# Fitting a nanobody to an acidic surface on GreB

The site on GreB, a bacterial transcription elongation factor, is a stretch of strands and loops crowded with glutamate and aspartate, with only a little hydrophobic surface among them. Carboxylates are well solvated, so a binder that covers them has to replace the water it displaces.

Target sequence: MGVYSLNLPSTDDWSDEDEEEQSGPPAIKGQGNYMTIVCAERIKAEIKDLLYVKRPEMVKTVTWAASNGDRSENADYHYGKKRLRQIDGRIRYLTKRMDSAVIIDPVAQQAVAGDKVLFGCTVTIENEEGEQKVVSIVGVDEIDTNCGRISWVSPVGQALLGAYEGDEIVVRTPGGDEEYEITQVAYLPLD

Starting nanobody: QVQLVESGGSLVQPGGSLRLSCAASGRPISSYSMGWFRQAPGKEREFVAAISRRSGRTNYADSAKGRFTLSRDNTKNTVYLQMNSLKPDDTAVYYCAAAELLRRRHLTENYDYWGQGTQVTVSS

Here is the predicted structure of the unmutated complex.
């Protein structure tokens, strides 16, 4: 059990304003909201920046613009109010993501997993043509296909979870089934 | 459709060595991932080693690591299990198995074809 637990700020510290705007994807079906420790740190830093830097700056801008005459015709005032709502929506979204998060340190997983594929694992797989690809199994908030970071709920992620180094797996795709062999299992920092 | 015949099982002293062979017929052994299992009296069949069909990569049970070596010779259509530093706990019937698609290499139900077994006995 390689869970790295973080003490998150209480939701009581963040405004739960009635904002209409939603800046994130729909809720992900599946068990749990897993994310790596690096992703969790990045999200917490963004919340802090929005809450203590970006939002206060925009409040000052809106207040200044409101003092400059007819508010109904003031483009700076209207854009500022819209931007402020976007900031508040983003804070609310990220806060909900962190409230449900199960934070995993990929390196710590090695002690529990051995050659078994768990969340946070970096896996080398080989297709039927002998072509190798390296993928890392991560949470939805940190997908990056250019770096081989795939969601644990994706077809490939699901086929890999619970498998062992040396296993052959099948991934069902619209184009047909794809076979892979797991040639290496590693637990690496994912920064 | 593939038939597997194990050979090489024998009586040996503790510390001794044996090489088991599993000869395949009917289909090329290169089309299968191959495994070795063993079953001692009164116990369930347990995983020993496996070799992947494409890469030749091997995986071993903890009880076999460092002592047993699994290899494959596609030209002879045979896999080998070299067993060194044998212990009385290694006494069992050893079975060769083949899978067209191997998942969870420790599970016997994931292997499609089985040999009849060869007896290995380690005693003084």
């Amino acid at each position: 059990m390689g869970v790295y637990s973080l003490n998150l700020p209480s939701t009581d510290d963040w405004s739960d304003e009635d904002e209409e705007e939603q800046s994130g994807p729909p809720a992900i079906k599946g068990q749990g909201n897993y994310m790596t420790i690096v992703c969790a740190e990045r999200i917490k830093a963004e919340i802090k920046d929005l809450l203590y830097v970006k939002r206060p700056e925009m409040v000052k801008t809106v207040t200044w613009a409101a003092s400059n005459g007819d508010r109904s015709e003031n483009a700076d005032y209207h854009y500022g109010k819209k931007r402020l709502r976007q900031i508040d929506g983003r804070i609310r979204y990220l806060t909900k993501r962190m409230d449900s998060a199960v934070i995993i340190d990929p390196v710590a997983q090695q002690a529990v997993a051995g050659d078994k594929v768990l969340f946070g694992c970096t896996v080398t797989i080989e297709n039927e043509e002998g072509e190798q690809k390296v993928v890392s199994i991560v949470g939805v908030d940190e997908i990056d296909t250019n770096c081989g970071r795939i969601s644990w709920v994706s077809p490939v992620g699901q086929a890999l979870l619970g498998a062992y180094e040396g296993d052959e797996i099948v991934v069902r795709t619209p184009g047909g089934d794809e076979e892979y062999e797991i040639t290496q299992v590693a637990y690496l920092p994912l920064d | 459709q593939v038939q597997l015949v194990e050979s090489g099982g024998s009586l040996v002293q503790p510390g001794g060595s044996l090489r088991l062979s599993c000869a395949a017929s009917g289909r090329p052994i290169s089309s299968y991932s191959m495994g070795w299992f063993r079953q001692a009296p009164g116990k369930e069949r347990e995983f020993v080693a496996a070799i992947s069909r494409r890469s030749g990569r091997t995986n071993y049970a903890d009880s076999a690591k460092g002592r047993f070596t699994l290899s494959r010779d596609n030209t002879k259509n045979t896999v080998y299990l070299q067993m060194n530093s044998l212990k009385p706990d290694d006494t069992a019937v050893y079975y060769c198995a083949a899978a067209e698609l191997l998942r969870r290499r420790h599970l016997t139900e994931n292997y499609d074809y089985w040999g009849q077994g060869t007896q290995v006995t380690v005693s003084s």

Every structure here was computed, and every verdict on binding comes from a calculated assessment of the interface, with nothing measured. Residues are numbered sequentially along each chain, without an antibody numbering scheme. Each trial mutated the incumbent, the best design up to that point, and was compared with it.

## 1. R53->K

The nanobody's R53, in CDR2, formed a salt bridge with target E179. With lysine there, predicted affinity increased, and the mutation was carried forward. K53 made the same bridge, so the contacts do not explain the gain.

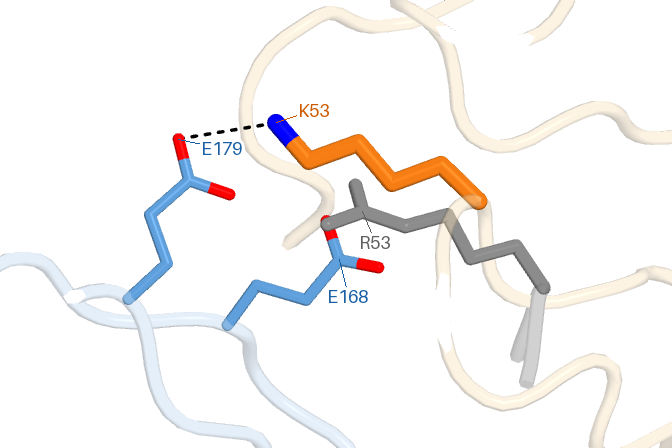
R53->K near target E168 and E179, with the old side chain gray, the new one orange and target residues blue. The close-ups each come from a single predicted structure, whose polar contacts are dashed; some don't hold up in repeat predictions, and the text doesn't count them.

## 2. S52->R and R54->N

In CDR2, S52 hydrogen-bonded to target E181, while R54 lay against target E128 and paired with E179. The double mutant outperformed the incumbent by a wide margin in silico and replaced it. R52 reached the backbone of target G166 with a hydrogen bond and rested on E181; N54 only grazed E128 and E179. Net charge was unchanged, so placement probably mattered, though neither mutation can be credited alone.

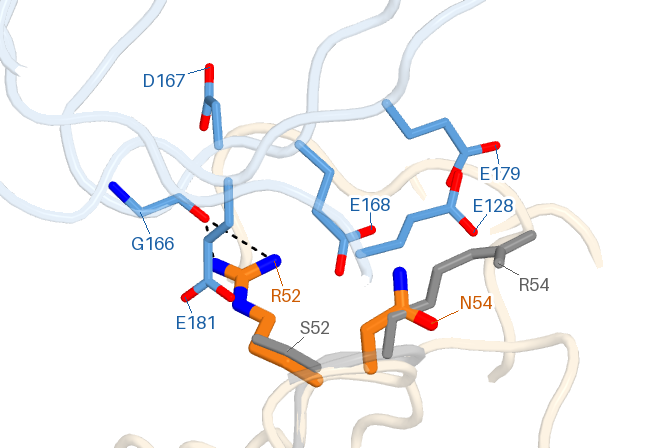
S52->R and R54->N with target E128, G166, E168, E179 and E181.

## 3. L101->R and R104->P

In CDR3, L101 covered target E168, I169 and V170, and R104 leaned on target Y164 while its backbone hydrogen-bonded to D167. The predicted effect was strongly negative, and the pair was dropped. No reliable binding mode emerged. Arginine may suit the hydrophobic patch poorly, and proline both removes a backbone NH and constrains the loop.

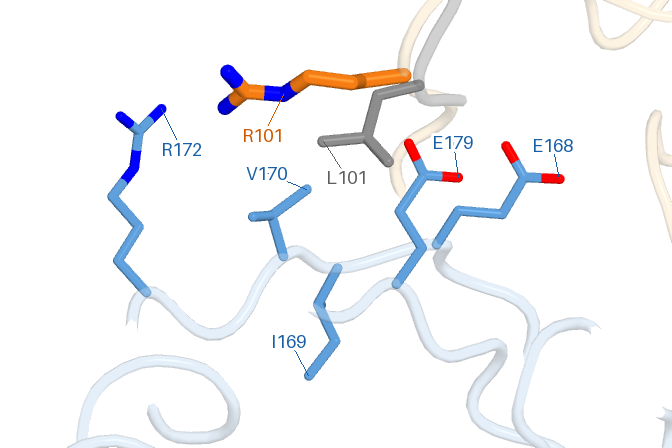
L101->R overlaid on the incumbent's pose, with target E168, I169, V170 and E179.

## 4. R52->T and N54->R

R52 contacted target G166 and E181, whereas N54 hardly met GreB. Predicted affinity decreased sharply, so the incumbent stayed. T52 hydrogen-bonded to E181 and R54 recovered its bridge to E179, but the nanobody's R57 lost its bridges to target E126 and E181. New contacts from the nanobody's K53, S55 and R57 apparently did not compensate. This nearly reversed trial 2, again suggesting that a small hydroxyl residue at 52 with arginine at 54 is a poorer arrangement.

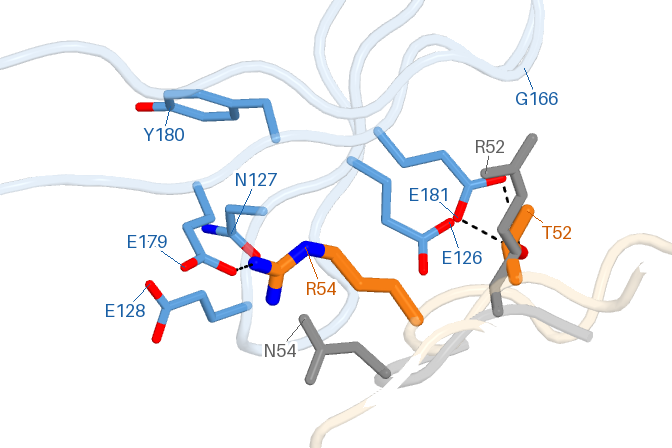
R52->T and N54->R with target E126, E128, G166, E179 and E181.

## 5. K53->S

K53 was paired with target E179. The serine variant underperformed in silico and was set aside. S53 merely brushed target E168, and the bridge was gone. A long cationic side chain seems to earn its place here.

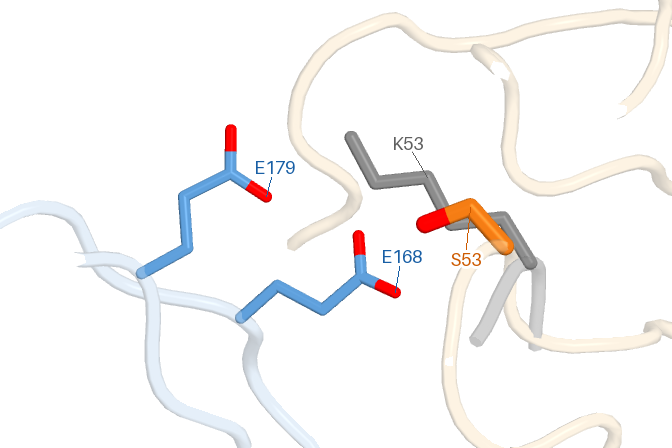
K53->S beside target E168 and E179.

## 6. S33->T and K53->T

S33, in CDR1, hydrogen-bonded to target E168, and K53 bridged to E179. A large decrease in predicted affinity ruled out this pair, and its docking was uncertain. Removing the charge at 53 probably hurt, as in trial 5. Threonine's extra methyl may also have crowded position 33, but that was not isolated.

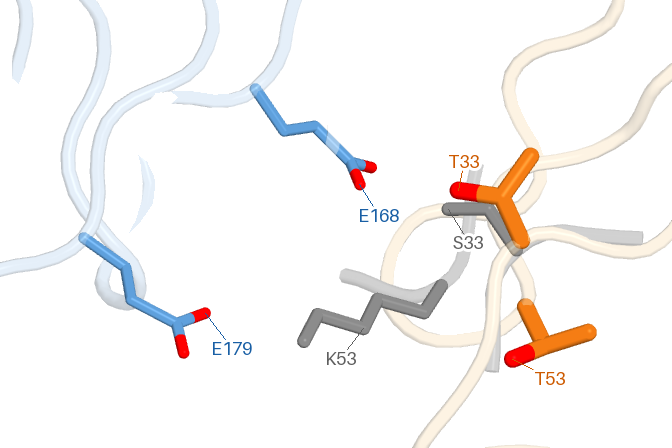
S33->T and K53->T superimposed on the incumbent's pose, near target E168 and E179.

## 7. R57->G and L101->Y

R57, in CDR2, formed salt bridges with target E126 and E181; L101 sat on E168, I169 and V170. The variant badly underperformed in silico and was discarded. G57 had no persistent contact, while Y101 lay on V170 and E179 and hydrogen-bonded to the latter. That bond likely could not repay the lost bridges and the lost packing on E168.

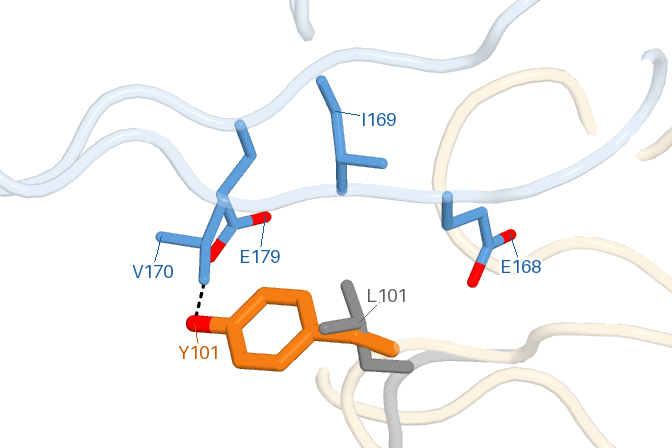
L101->Y with target E168, I169, V170 and E179.

## 8. L102->W

L102, in CDR3, held target E168 through its backbone, including a main-chain to main-chain hydrogen bond. Tryptophan had a strongly negative predicted effect, so leucine remained. The complex could not be modelled with confidence. Tryptophan offers the same backbone groups, but its bulky ring may keep them from approaching closely enough.

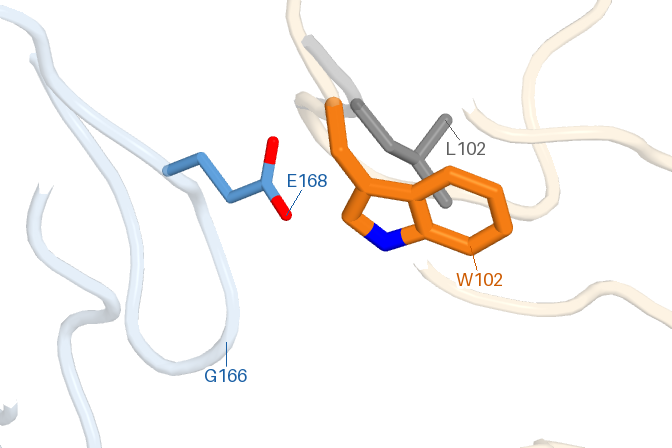
L102->W next to target G166 and E168.

## 9. R52->I and L101->I

R52 hydrogen-bonded to the target G166 backbone and rested on E181, while L101 contacted E168, I169 and V170. Predicted affinity increased, making this the new incumbent. I52 nestled against E168 and E181, I101 covered E168, V170 and E179, and the nanobody's K53 added a salt bridge to E168.

Position 52 therefore did not need a positive charge. Glutamate has methylene groups that an aliphatic side chain can lie against, and the isoleucines may have used these while helping to position K53. Their separate contributions are unknown.

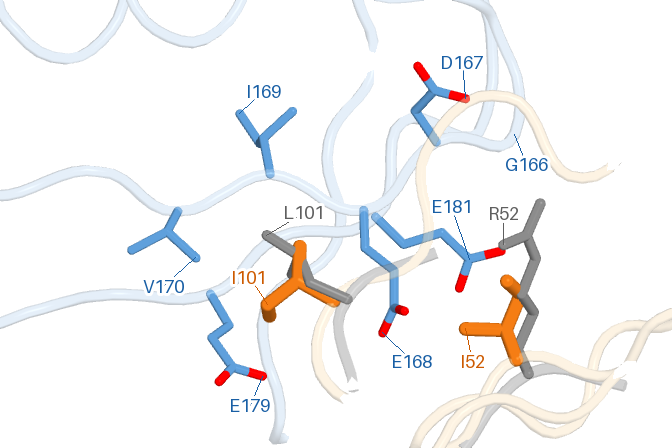
R52->I and L101->I among target G166, E168, I169, V170, E179 and E181.

## 10. K53->E and S55->D

K53 now bridged target E168 and E179, and S55, also in CDR2, hydrogen-bonded to E181. Predicted affinity fell steeply, and neither mutation was kept. No dependable pose was found. Both changes put carboxylates opposite target carboxylates, making repulsion the likely cause.

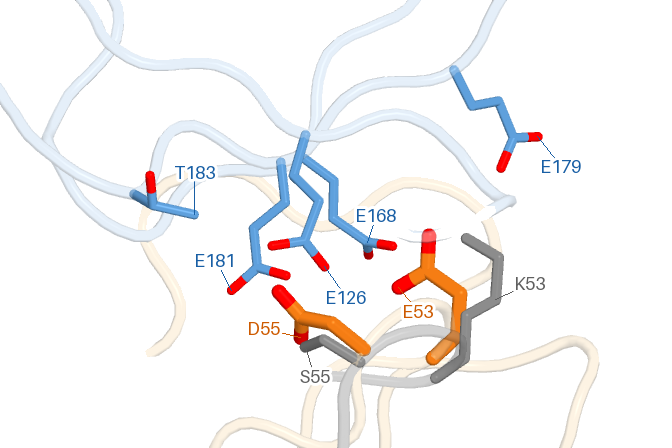
K53->E and S55->D placed on the incumbent's pose, with target E168, E179 and E181.

## 11. R103->V and R104->H

In CDR3, R103 only skimmed target A159, D167, E168 and I169, while R104 contacted Y164 and made its backbone bond to D167. The predicted effect was negative, leaving the incumbent in place. V103 remained peripheral and H104 preserved the contacts of R104, so direct contacts explain little. Losing the arginines may have weakened longer-range attraction to the acidic surface.

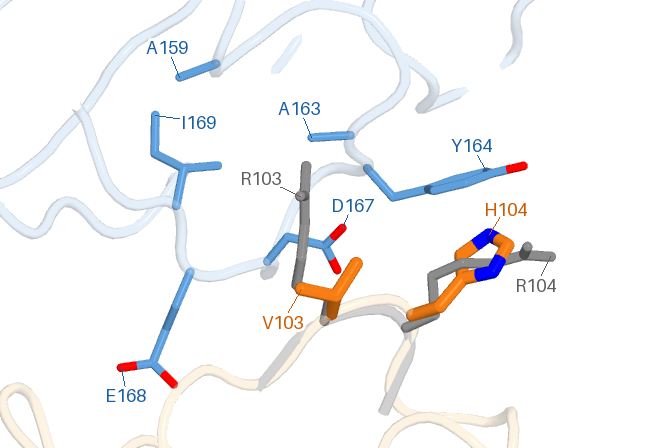
R103->V and R104->H with target A159, Y164, D167, E168 and I169.

## 12. I52->H and L102->Y

I52 lay against target E168 and E181, and L102 made backbone hydrogen bonds to E168. In silico the pair greatly underperformed and was rejected. Its placement on GreB was unresolved. Tyrosine may have caused the same crowding suspected for tryptophan at 102, although histidine at 52 could share the blame.

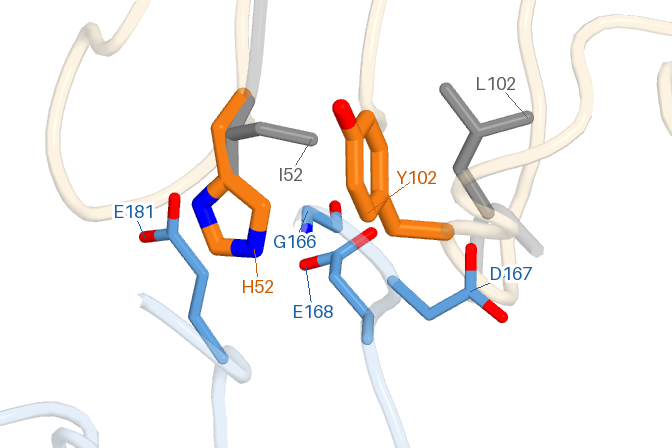
I52->H and L102->Y overlaid on the incumbent's pose, with target G166, D167, E168 and E181.

## 13. S33->N

The nanobody's S33 still hydrogen-bonded to target E168. Asparagine brought a large decrease in predicted affinity, and serine was retained. No trustworthy pose resulted. An amide can also donate hydrogen bonds, so size or geometry was the likelier problem, consistent with the threonine-containing variant in trial 6.

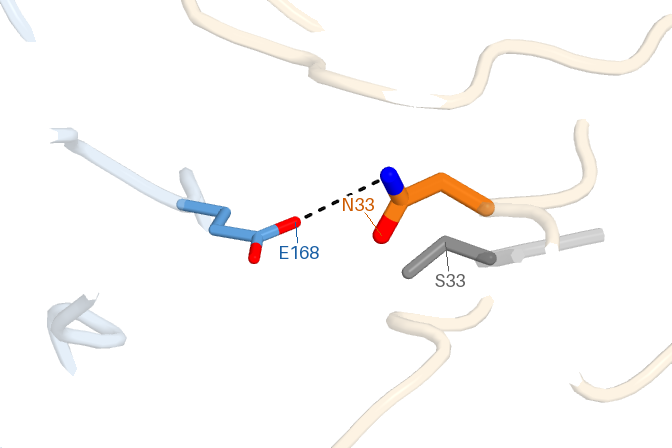
S33->N beside target E168.

## 14. R57->Y and E100->K

R57 bridged target E126 and E181, while E100, in CDR3, had only marginal contact with E168. The predicted effect was heavily negative, and the incumbent stood. The binding mode became uncertain. Swapping an acid for lysine looks attractive on this surface, but any benefit may have been swamped by losing R57; E100->K was never tried alone.

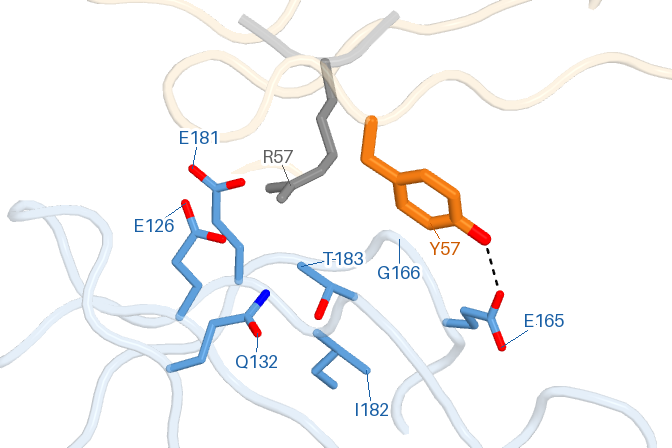
R57->Y with target E126, Q132, E165, E181 and T183.

## 15. I101->H

I101 covered target E168, V170 and E179. The histidine variant fell far short of the incumbent in silico and was not kept. H101 still touched V170 and E179 but no longer E168, and the nanobody's K53 lost its bridge to E168. Tyrosine at 101 had also left E168, suggesting that flat, polar rings fit here less well than branched aliphatic groups.

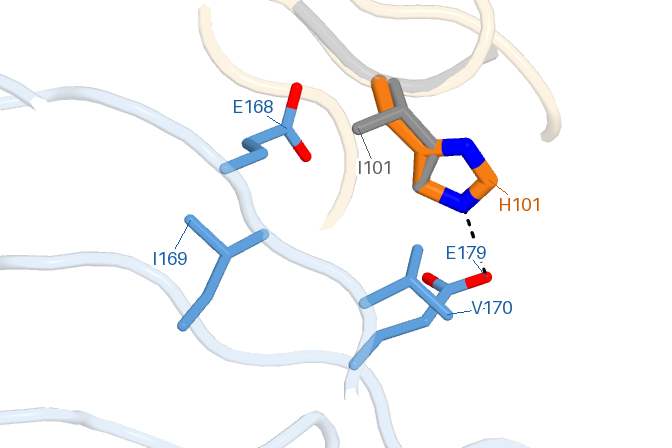
I101->H with target E168, I169, V170 and E179.

## The resulting design

The best design overall came from trial 9 and carried S52->I, R53->K, R54->N and L101->I. It far outperformed the starting nanobody in silico, with a confidently modelled interface.

Final nanobody: QVQLVESGGSLVQPGGSLRLSCAASGRPISSYSMGWFRQAPGKEREFVAAIIKNSGRTNYADSAKGRFTLSRDNTKNTVYLQMNSLKPDDTAVYYCAAAEILRRRHLTENYDYWGQGTQVTVSS

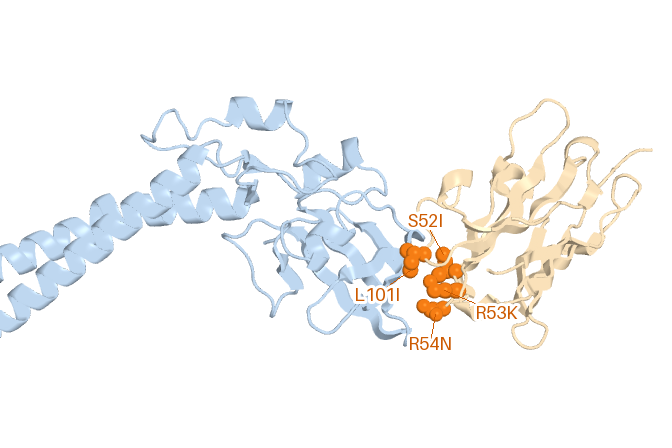
The final complex, with GreB pale blue, the nanobody pale orange and side chains that differ from the start as orange spheres.

## What this site wants from a binder

The predictions favor a binder organized around target E168, with a small serine at 33 and the backbone of L102 supplying hydrogen bonds. They favor well-placed cations: K53 for target E168 and E179, and R57 for target E126 and E181, with S55 also bonding to E181. Aliphatic packing completes the interface, with I52 against the target glutamates and I101 reaching target V170. R104 contacts target Y164 and D167, and keeping it together with R103 was preferred.

The predictions disfavor acids at 53 and 55, an uncharged residue at 53, larger residues at 33, and rings at 101 or 102. Variants lacking R57 also fared poorly, though always with another mutation present. Extra positive charge was no general remedy, as the best design had neutral residues at both 52 and 54.